Interviewer: What surface of the target does the binder cover?

Designer: Mostly beta strand, with an adjoining loop, on a C-type lysozyme inhibitor domain-containing protein from Pseudoalteromonas phenolica. Small polar side chains lie there beside tryptophans and a proline. All structures and binding outcomes here are computed predictions, with no experimental measurement behind them.

Interviewer: The target sequence is: MKKLALTLALCLVSITSVQAKVVTCEDKIDSITVQPNNDVWIWFEYEDTAKLKANHSRRYELLGRAYIAMANKETVRFKIDNGELRSTKCHDLDTGFSTLIDIVN

The starting nanobody, numbered sequentially rather than by an antibody scheme, is: QVQLQESGGGLVQAGGSLRLSCAASGSSSTFFQMGWYRQAPGKQREFVAISAGGKAKYAGSVKGRFTISRDNAKNTVYLQMNSLEPEDTAVYYCNVLLLLVWYWGQGTQVTVSA

Backbone model:
């Protein structure tokens, strides 16, 4: 009895999902600007700019919270993705953008 | 009613510099946001620089080489482009946002030869 064992070597290419480096920050909103691609840039008093993407599932909720906080001059707690900046800091980000994940009450 | 006119484009050798200007007419209001975008052949228009709220932002590919500035009395935005590279070759557009409406210029060609 000859058994041909066909050993299929499955080379699994592990595609690690990019994990967001989520940082929680606090600041006051200085201004809010809409970009031509409909992204919203939130400019903070001290922190660098956070981008609310046009396709964010909670875009209008977060935009509404941002406008109210700006109008009331409230300090907001917010979560950003700092992956491109390789930093856990909320300020001193000279050249990049942070992606806004959430505004936390 | 707002009209934008870019100027200052041209042909320059790699390592050279150009200064782009964009004058806005048809409004006496200062613009909160003025910016520069570019489009290379076969590519989508991409962000270059923006001036808003006394701050500036730059695309990563131009940071440290390009400087945006503005003269609010003339409703004019400038882009100083230093250390130009062939990859900077594109049509450069300025834009402004006024009352939720985007206005674009017609563009100025920048060509950087090796």
């Amino acid at each position: 009895m000859k058994k041909l064992a066909l050993t299929l070597a499955l080379c699994l290419v592990s595609i690690t999902s990019v994990q967001a480096k989520v940082v929680t920050c606090e600041d006051k909103i200085d201004s809010i600007t809409v970009q031509p691609n409909n992204d919203v840039w939130i400019w903070f008093e001290y922190e660098d700019t956070a981008k609310l993407k046009a396709n964010h599932s909670r875009r209008y909720e977060l935009l509404g919270r941002a406008y109210i906080a700006m109008a009331n001059k409230e300090t907001v707690r917010f979560k950003i993705d700092n992956g491109e900046l390789r930093s856990t800091k909320c300020h001193d980000l000279d050249t990049g953008f942070s992606t806004l994940i959430d505004i936390v009450n | 009613q707002v009209q934008l006119q870019e100027s200052g484009g041209g042909l320059v050798q790699a390592g050279g510099s150009l200064r782009l200007s964009c004058a806005a007419s048809g409004s006496s209001s200062t613009f909160f946001q003025m910016g520069w975008y570019r489009q290379a052949p076969g590519k989508q228009r991409e962000f270059v620089a923006i001036s808003a709220g006394g701050k500036a932002k730059y695309a990563g590919s131009v940071k440290g080489r390009f400087t945006i500035s503005r003269d609010n009395a003339k409703n004019t935005v400038y882009l100083q482009m230093n250390s130009l590279e062939p990859e900077d070759t594109a049509v450069y557009y300025c834009n402004v946002l006024l009352l939720l409406v985007w206005y674009w210029g017609q563009g100025t060609q920048v060509t950087v030869s090796a």

That is our initial baseline, the design to beat. What does the mutation Q33T do in the binder's CDR1?

Designer: Binder Q33 rests against the target's T33. The variant performs about the same in silico. Threonine only grazes that residue, and while binder K55 and W102 gain hydrogen bonds to the target backbone, binder Y37 loses its bond to target Q35. These changes may cancel, and the baseline stays.

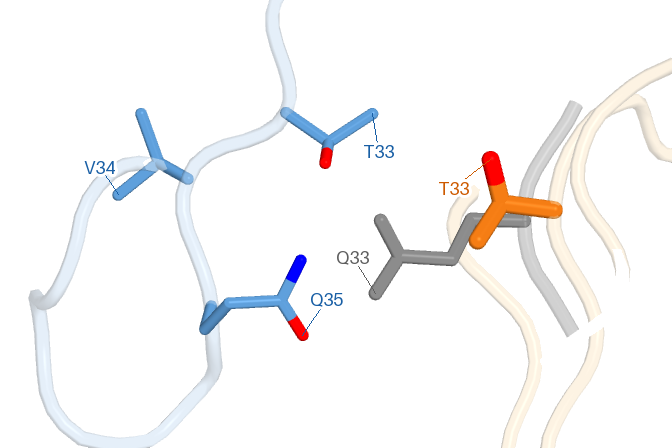
Q33T near target T33, V34 and Q35, with the old side chain gray, the new one orange and target residues blue. Dashes in these pictures mark polar contacts in a single prediction; the discussion ignores those that don't recur across predictions.

Interviewer: What about Y58R, in CDR2?

Designer: Binder Y58 has no consistent contact with the target, and predicted binding is essentially unchanged. Arginine finds no steady partner either, which probably explains the indifference. Tyrosine stays.

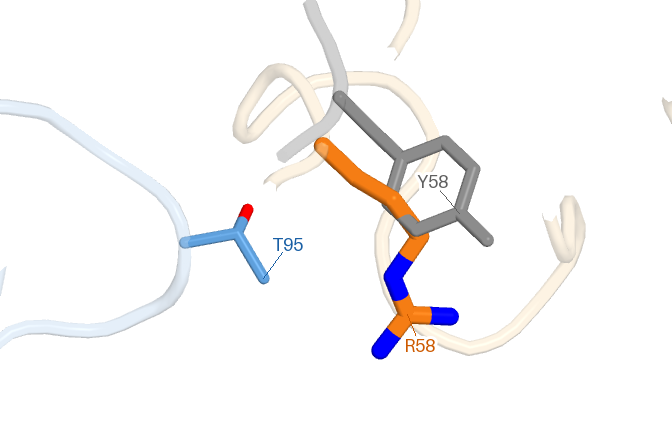
Y58R, shown with target T95.

Interviewer: And W102L, in CDR3?

Designer: The binder's tryptophan lies across target V34, Q35 and P36, where the strand runs into the loop. This variant is level with the baseline in silico. Leucine gives up V34 but still covers Q35 and P36, so a smaller hydrophobic group seems adequate. The mutation is not kept.

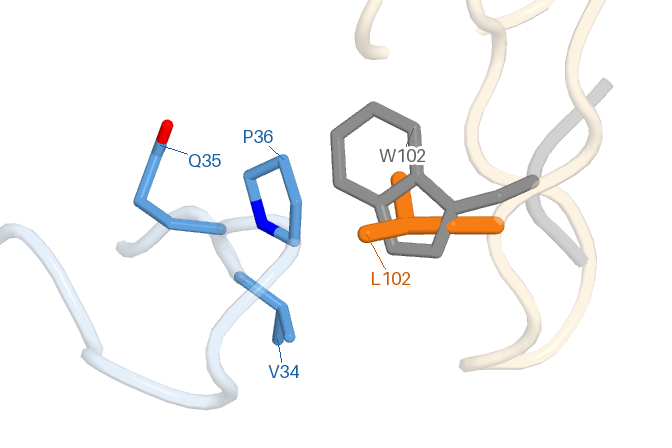
W102L beside target V34, Q35 and P36.

Interviewer: How does I50R fare, in CDR2?

Designer: Binder I50 sits against the target's W41 and W43. The mutation is predicted to weaken binding, and the variant has no reliable docked position from which to read contacts. A long, charged side chain may be hard to accommodate in that hydrophobic spot.

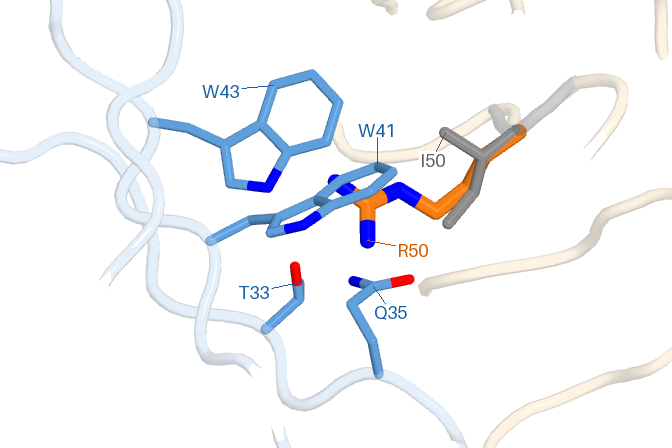
I50R laid onto the earlier design's pose, with target T33, Q35, W41 and W43.

Interviewer: What happens with I50T?

Designer: It replaces the same isoleucine on the tryptophan pair, and it outperforms the baseline in silico. Threonine still touches both rings. Binder L97 now meets target T33, and binder W102 bonds to the backbone of target V34, although binder Y37 loses target Q35 and P36. The smaller branched residue may let CDR3 settle closer in this arrangement. This variant becomes the baseline.

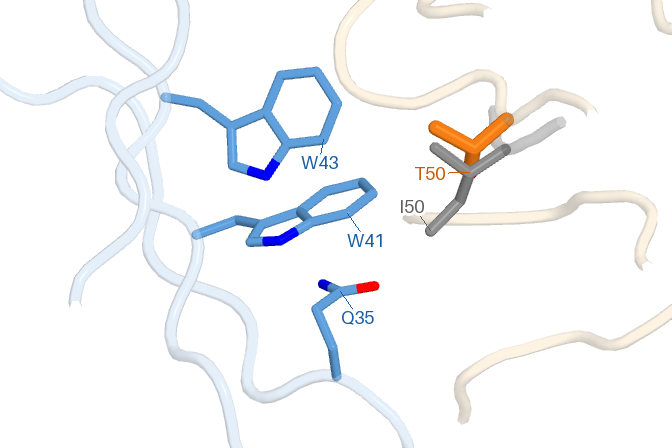
I50T with target Q35, W41 and W43.

Interviewer: What does L97N do in CDR3?

Designer: Binder L97 is the leucine that now leans on target T33. Changing it is predicted to weaken binding. Asparagine makes no lasting contact, which suggests that this position needs a nonpolar surface against the strand. Leucine stays.

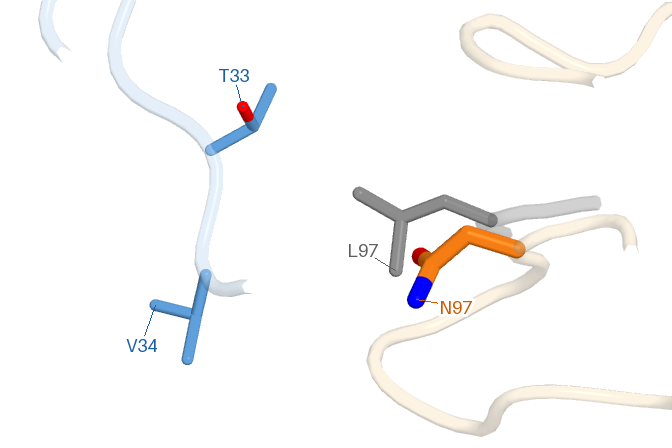
L97N near target T33 and V34.

Interviewer: And F32R, in CDR1?

Designer: The binder's phenylalanine covers target S31 and T33. The variant underperforms in silico. Arginine hydrogen-bonds to the backbone of target I32 but loses the ring's packing, and that bond apparently cannot make up for a flat aromatic side chain. We keep the baseline.

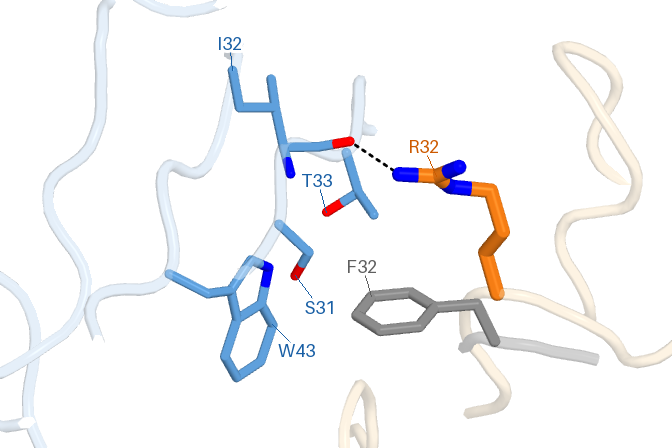
F32R with target S31, I32, T33 and W43.

Interviewer: What about N95H, at the base of CDR3?

Designer: Binder N95 only brushes target P36. The mutation is predicted to weaken binding sharply, and no convincing pose emerges. So light a contact hardly explains the loss. Perhaps the ring is too bulky here and disturbs the interface or the loop.

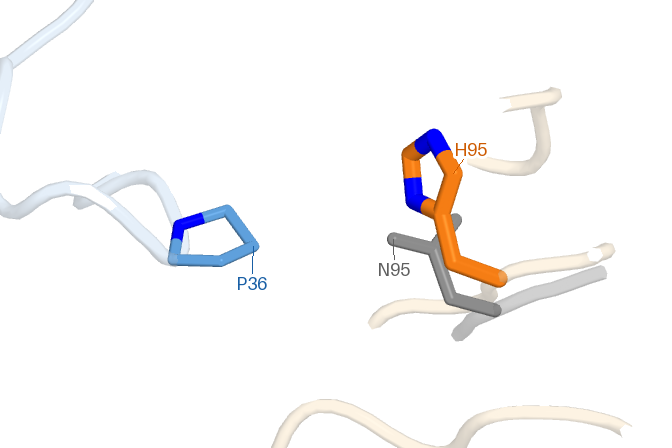
N95H near target P36.

Interviewer: How do F32Y and K57H do together?

Designer: Binder F32 covers target S31 and T33, while K57, in CDR2, lies against target W43 and F97 and bonds to the backbone of G96. The pair outperforms the baseline in silico and is carried forward.

The binder shifts on the target. Its Y32 hydrogen-bonds to the backbone of target I32, and its H57 bonds to target S31 while packing against S31 and W43. Binder Q33 trades its bonds to target T33 and Q35 for packing on T33 and a backbone bond to V34. Binder Y37 regains target Q35, and binder F47 leaves target F97. Rings that also form hydrogen bonds plausibly suit this polar strand, but neither mutation can be credited alone.

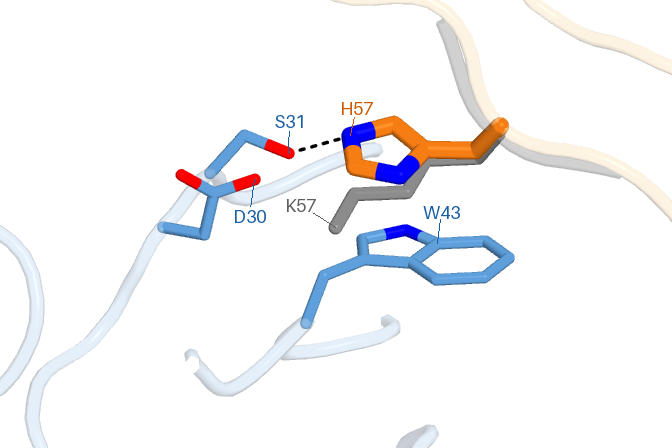
K57H, with the old binder laid onto the new pose, beside target D30, S31 and W43.

Interviewer: What does H57A do to that design?

Designer: It removes the histidine that engages target S31 and W43, and the variant underperforms by a wide margin in silico. The pose moves again, leaving alanine against target W43 and F97. Binder Y32 and Q33 form other bonds to the strand, but the bonds from binder Q33 to target V34 and binder Y37 to target Q35 disappear. I infer that histidine helps hold the whole arrangement in place, so it stays.

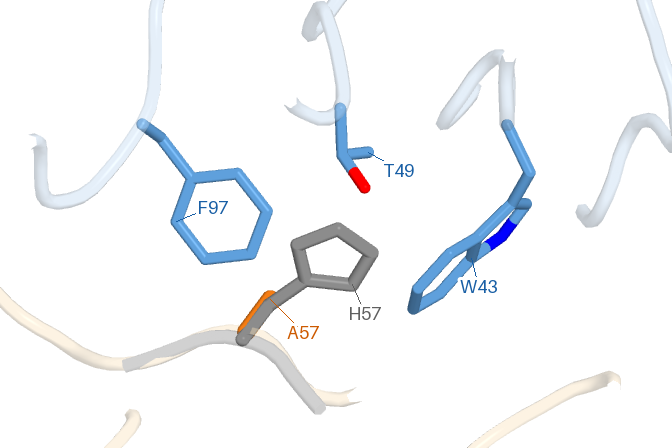
H57A, with the old binder laid onto the new pose, beside target W43, T49 and F97.

Interviewer: And A52V, in CDR2?

Designer: Binder A52 scarcely reaches target T33. The mutation is predicted to strengthen binding. Valine packs against that threonine, and binder H57 adds a hydrogen bond to target D30. The extra methyl groups probably fill a small gap over the strand. Valine joins the baseline.

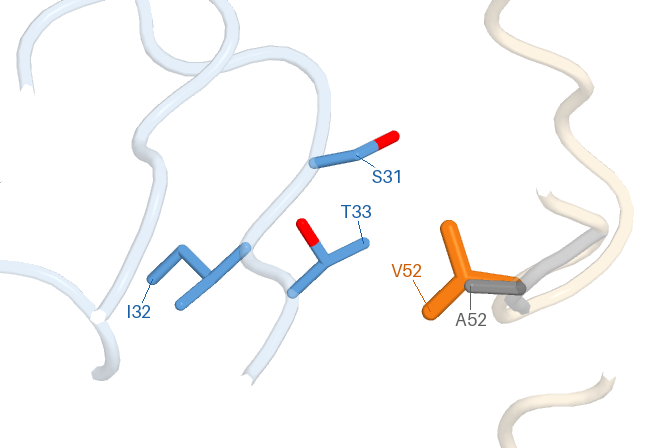
A52V with target S31, I32 and T33.

Interviewer: How does W102Y fare?

Designer: Binder W102 still spans target V34, Q35 and P36. With tyrosine, the design underperforms in silico. Yet the new ring touches the same residues and hydrogen-bonds to the V34 backbone, so the contacts do not explain the drop. Since leucine was tolerated on an earlier baseline, polarity may matter more than size. Tryptophan stays.

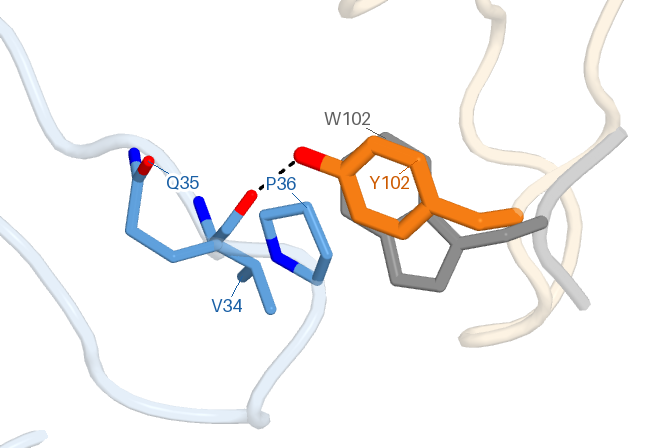
W102Y beside target V34, Q35 and P36.

Interviewer: What about Y58F?

Designer: In this pose, binder Y58 just skims target W43. The variant shows no real difference in silico. Phenylalanine makes the same marginal contact, so the hydroxyl appears to contribute little, and the baseline is unchanged.

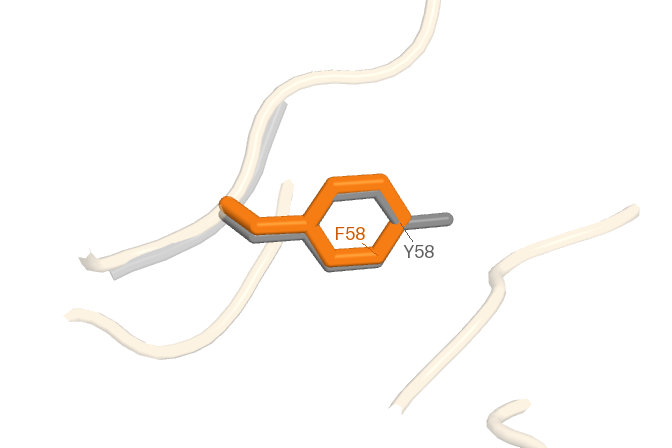
Y58F, with no target residue close enough to be drawn.

Interviewer: And H57R?

Designer: Binder H57 now bonds to target D30 and S31 and packs against S31 and W43. Substituting arginine is predicted to weaken binding. It forms a salt bridge with D30, keeps the bond to S31 and still touches W43, but no longer packs on S31. A compact ring may fit better than a long, flexible chain, even one with a complementary charge. Histidine is retained.

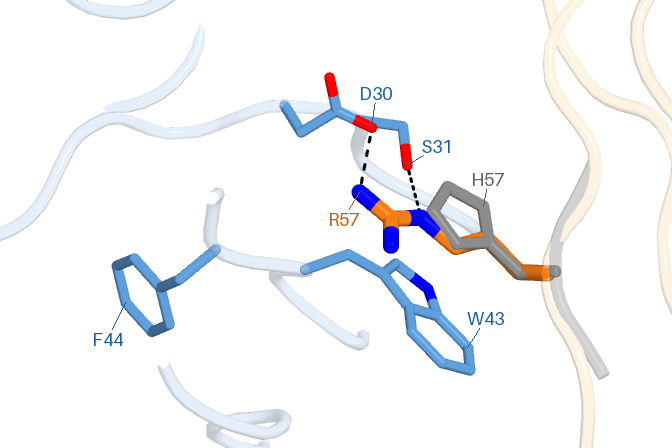
H57R with target D30, S31, W43 and F44.

Interviewer: What does N95S do?

Designer: Binder N95 is still only lightly in touch with target P36. Predicted binding holds about steady. Serine has no persistent contact, so, taken with the histidine variant, this position seems to need modest size more than a particular interaction. We stay with asparagine.

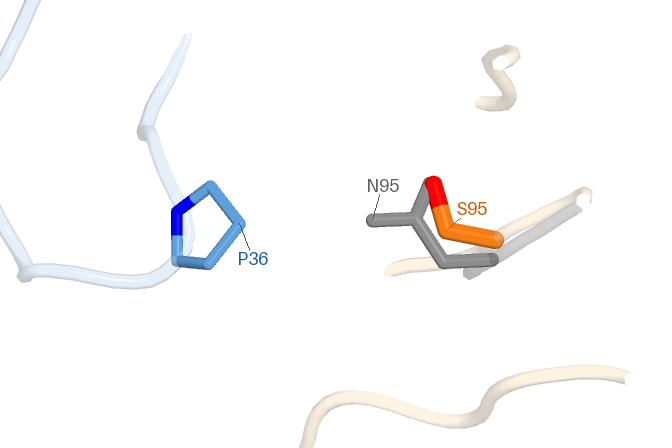
N95S near target P36.

Interviewer: What happens with T50I, which restores the starting residue?

Designer: Binder T50 by now makes only glancing contact with target T33. The reversal outperforms the baseline in silico and is kept. Isoleucine packs against T33, and the bond from binder Y32 to the target's I32 backbone shows up again. Position 50 faced the tryptophans when threonine was favored. Since the pose shifted it faces T33, where the longer side chain probably closes a gap.

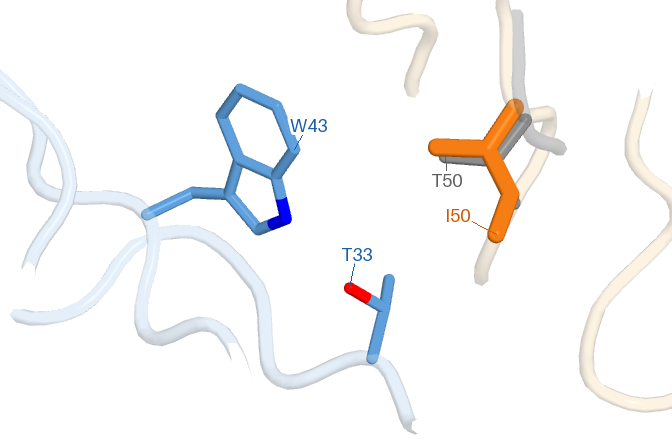
T50I with target T33 and W43.

Interviewer: And Y32N together with L97T?

Designer: Binder Y32 bonds to the backbone of target I32, and binder L97 now rests on target V34. This variant underperforms badly in silico. Neither new residue holds a steady contact, probably because both are too short. The loss cannot be divided between them, and both are discarded.

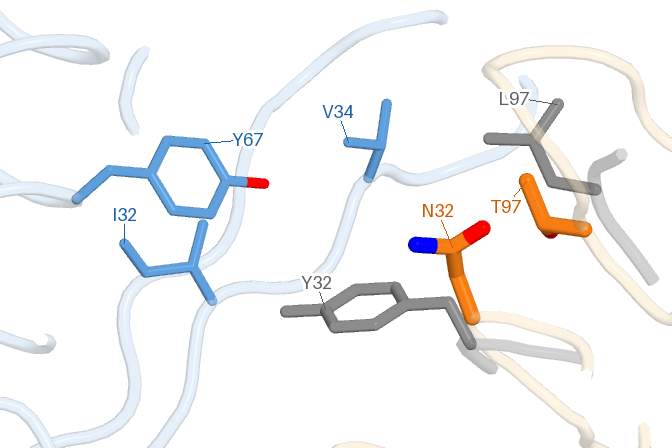
Y32N and L97T with target I32, V34 and Y67.

Interviewer: Which design comes out best overall?

Designer: The one carrying F32Y, A52V and K57H, with isoleucine back at position 50. It far outperforms the start in silico, and its interface is predicted with confidence. Its sequence is: QVQLQESGGGLVQAGGSLRLSCAASGSSSTFYQMGWYRQAPGKQREFVAISVGGKAHYAGSVKGRFTISRDNAKNTVYLQMNSLEPEDTAVYYCNVLLLLVWYWGQGTQVTVSA

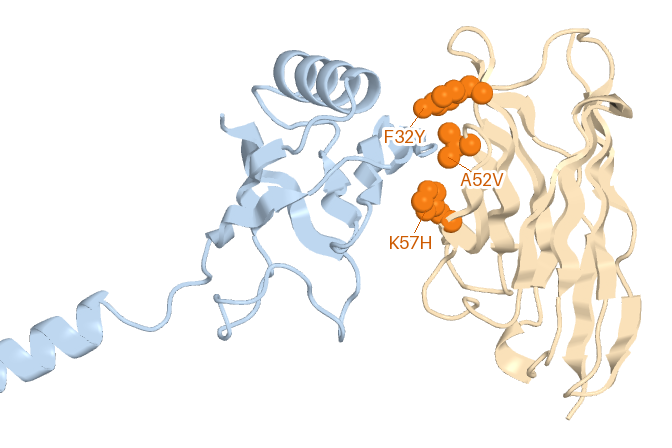
The final complex, with the target pale blue, the binder pale orange and side chains that differ from the start as orange spheres.

Interviewer: So what does this target want from a binder?

Designer: The predictions favor close coverage of the target from D30 to P36, along with W41 and W43. At the D30 end, they favor histidine at binder position 57, bonding to target D30 and S31 and touching W43, while binder K55 supplies a salt bridge to D30.

In the middle, they favor branched hydrophobic residues: binder I50 and V52 on target T33, and binder L97 on target V34. An aromatic seems to suit binder position 32, where tyrosine bonds to the target backbone, as does binder Q33.

At the other end, binder position 102 appears to want a large hydrophobic side chain over target V34 to P36. The framework takes part too, with binder Y37 bonding to target Q35, Y37 and W104 resting on the target's proline, and F47 covering the target's tryptophans.

Binder position 58 tolerates the changes tried. The predictions disfavor arginine at binder positions 32, 50 and 57, alanine at 57, a bulky ring at 95, a short polar residue at 97 and tyrosine at 102. A new hydrogen bond or salt bridge does not ensure better predicted binding, and a residue favored in one pose deserves another look when the pose changes.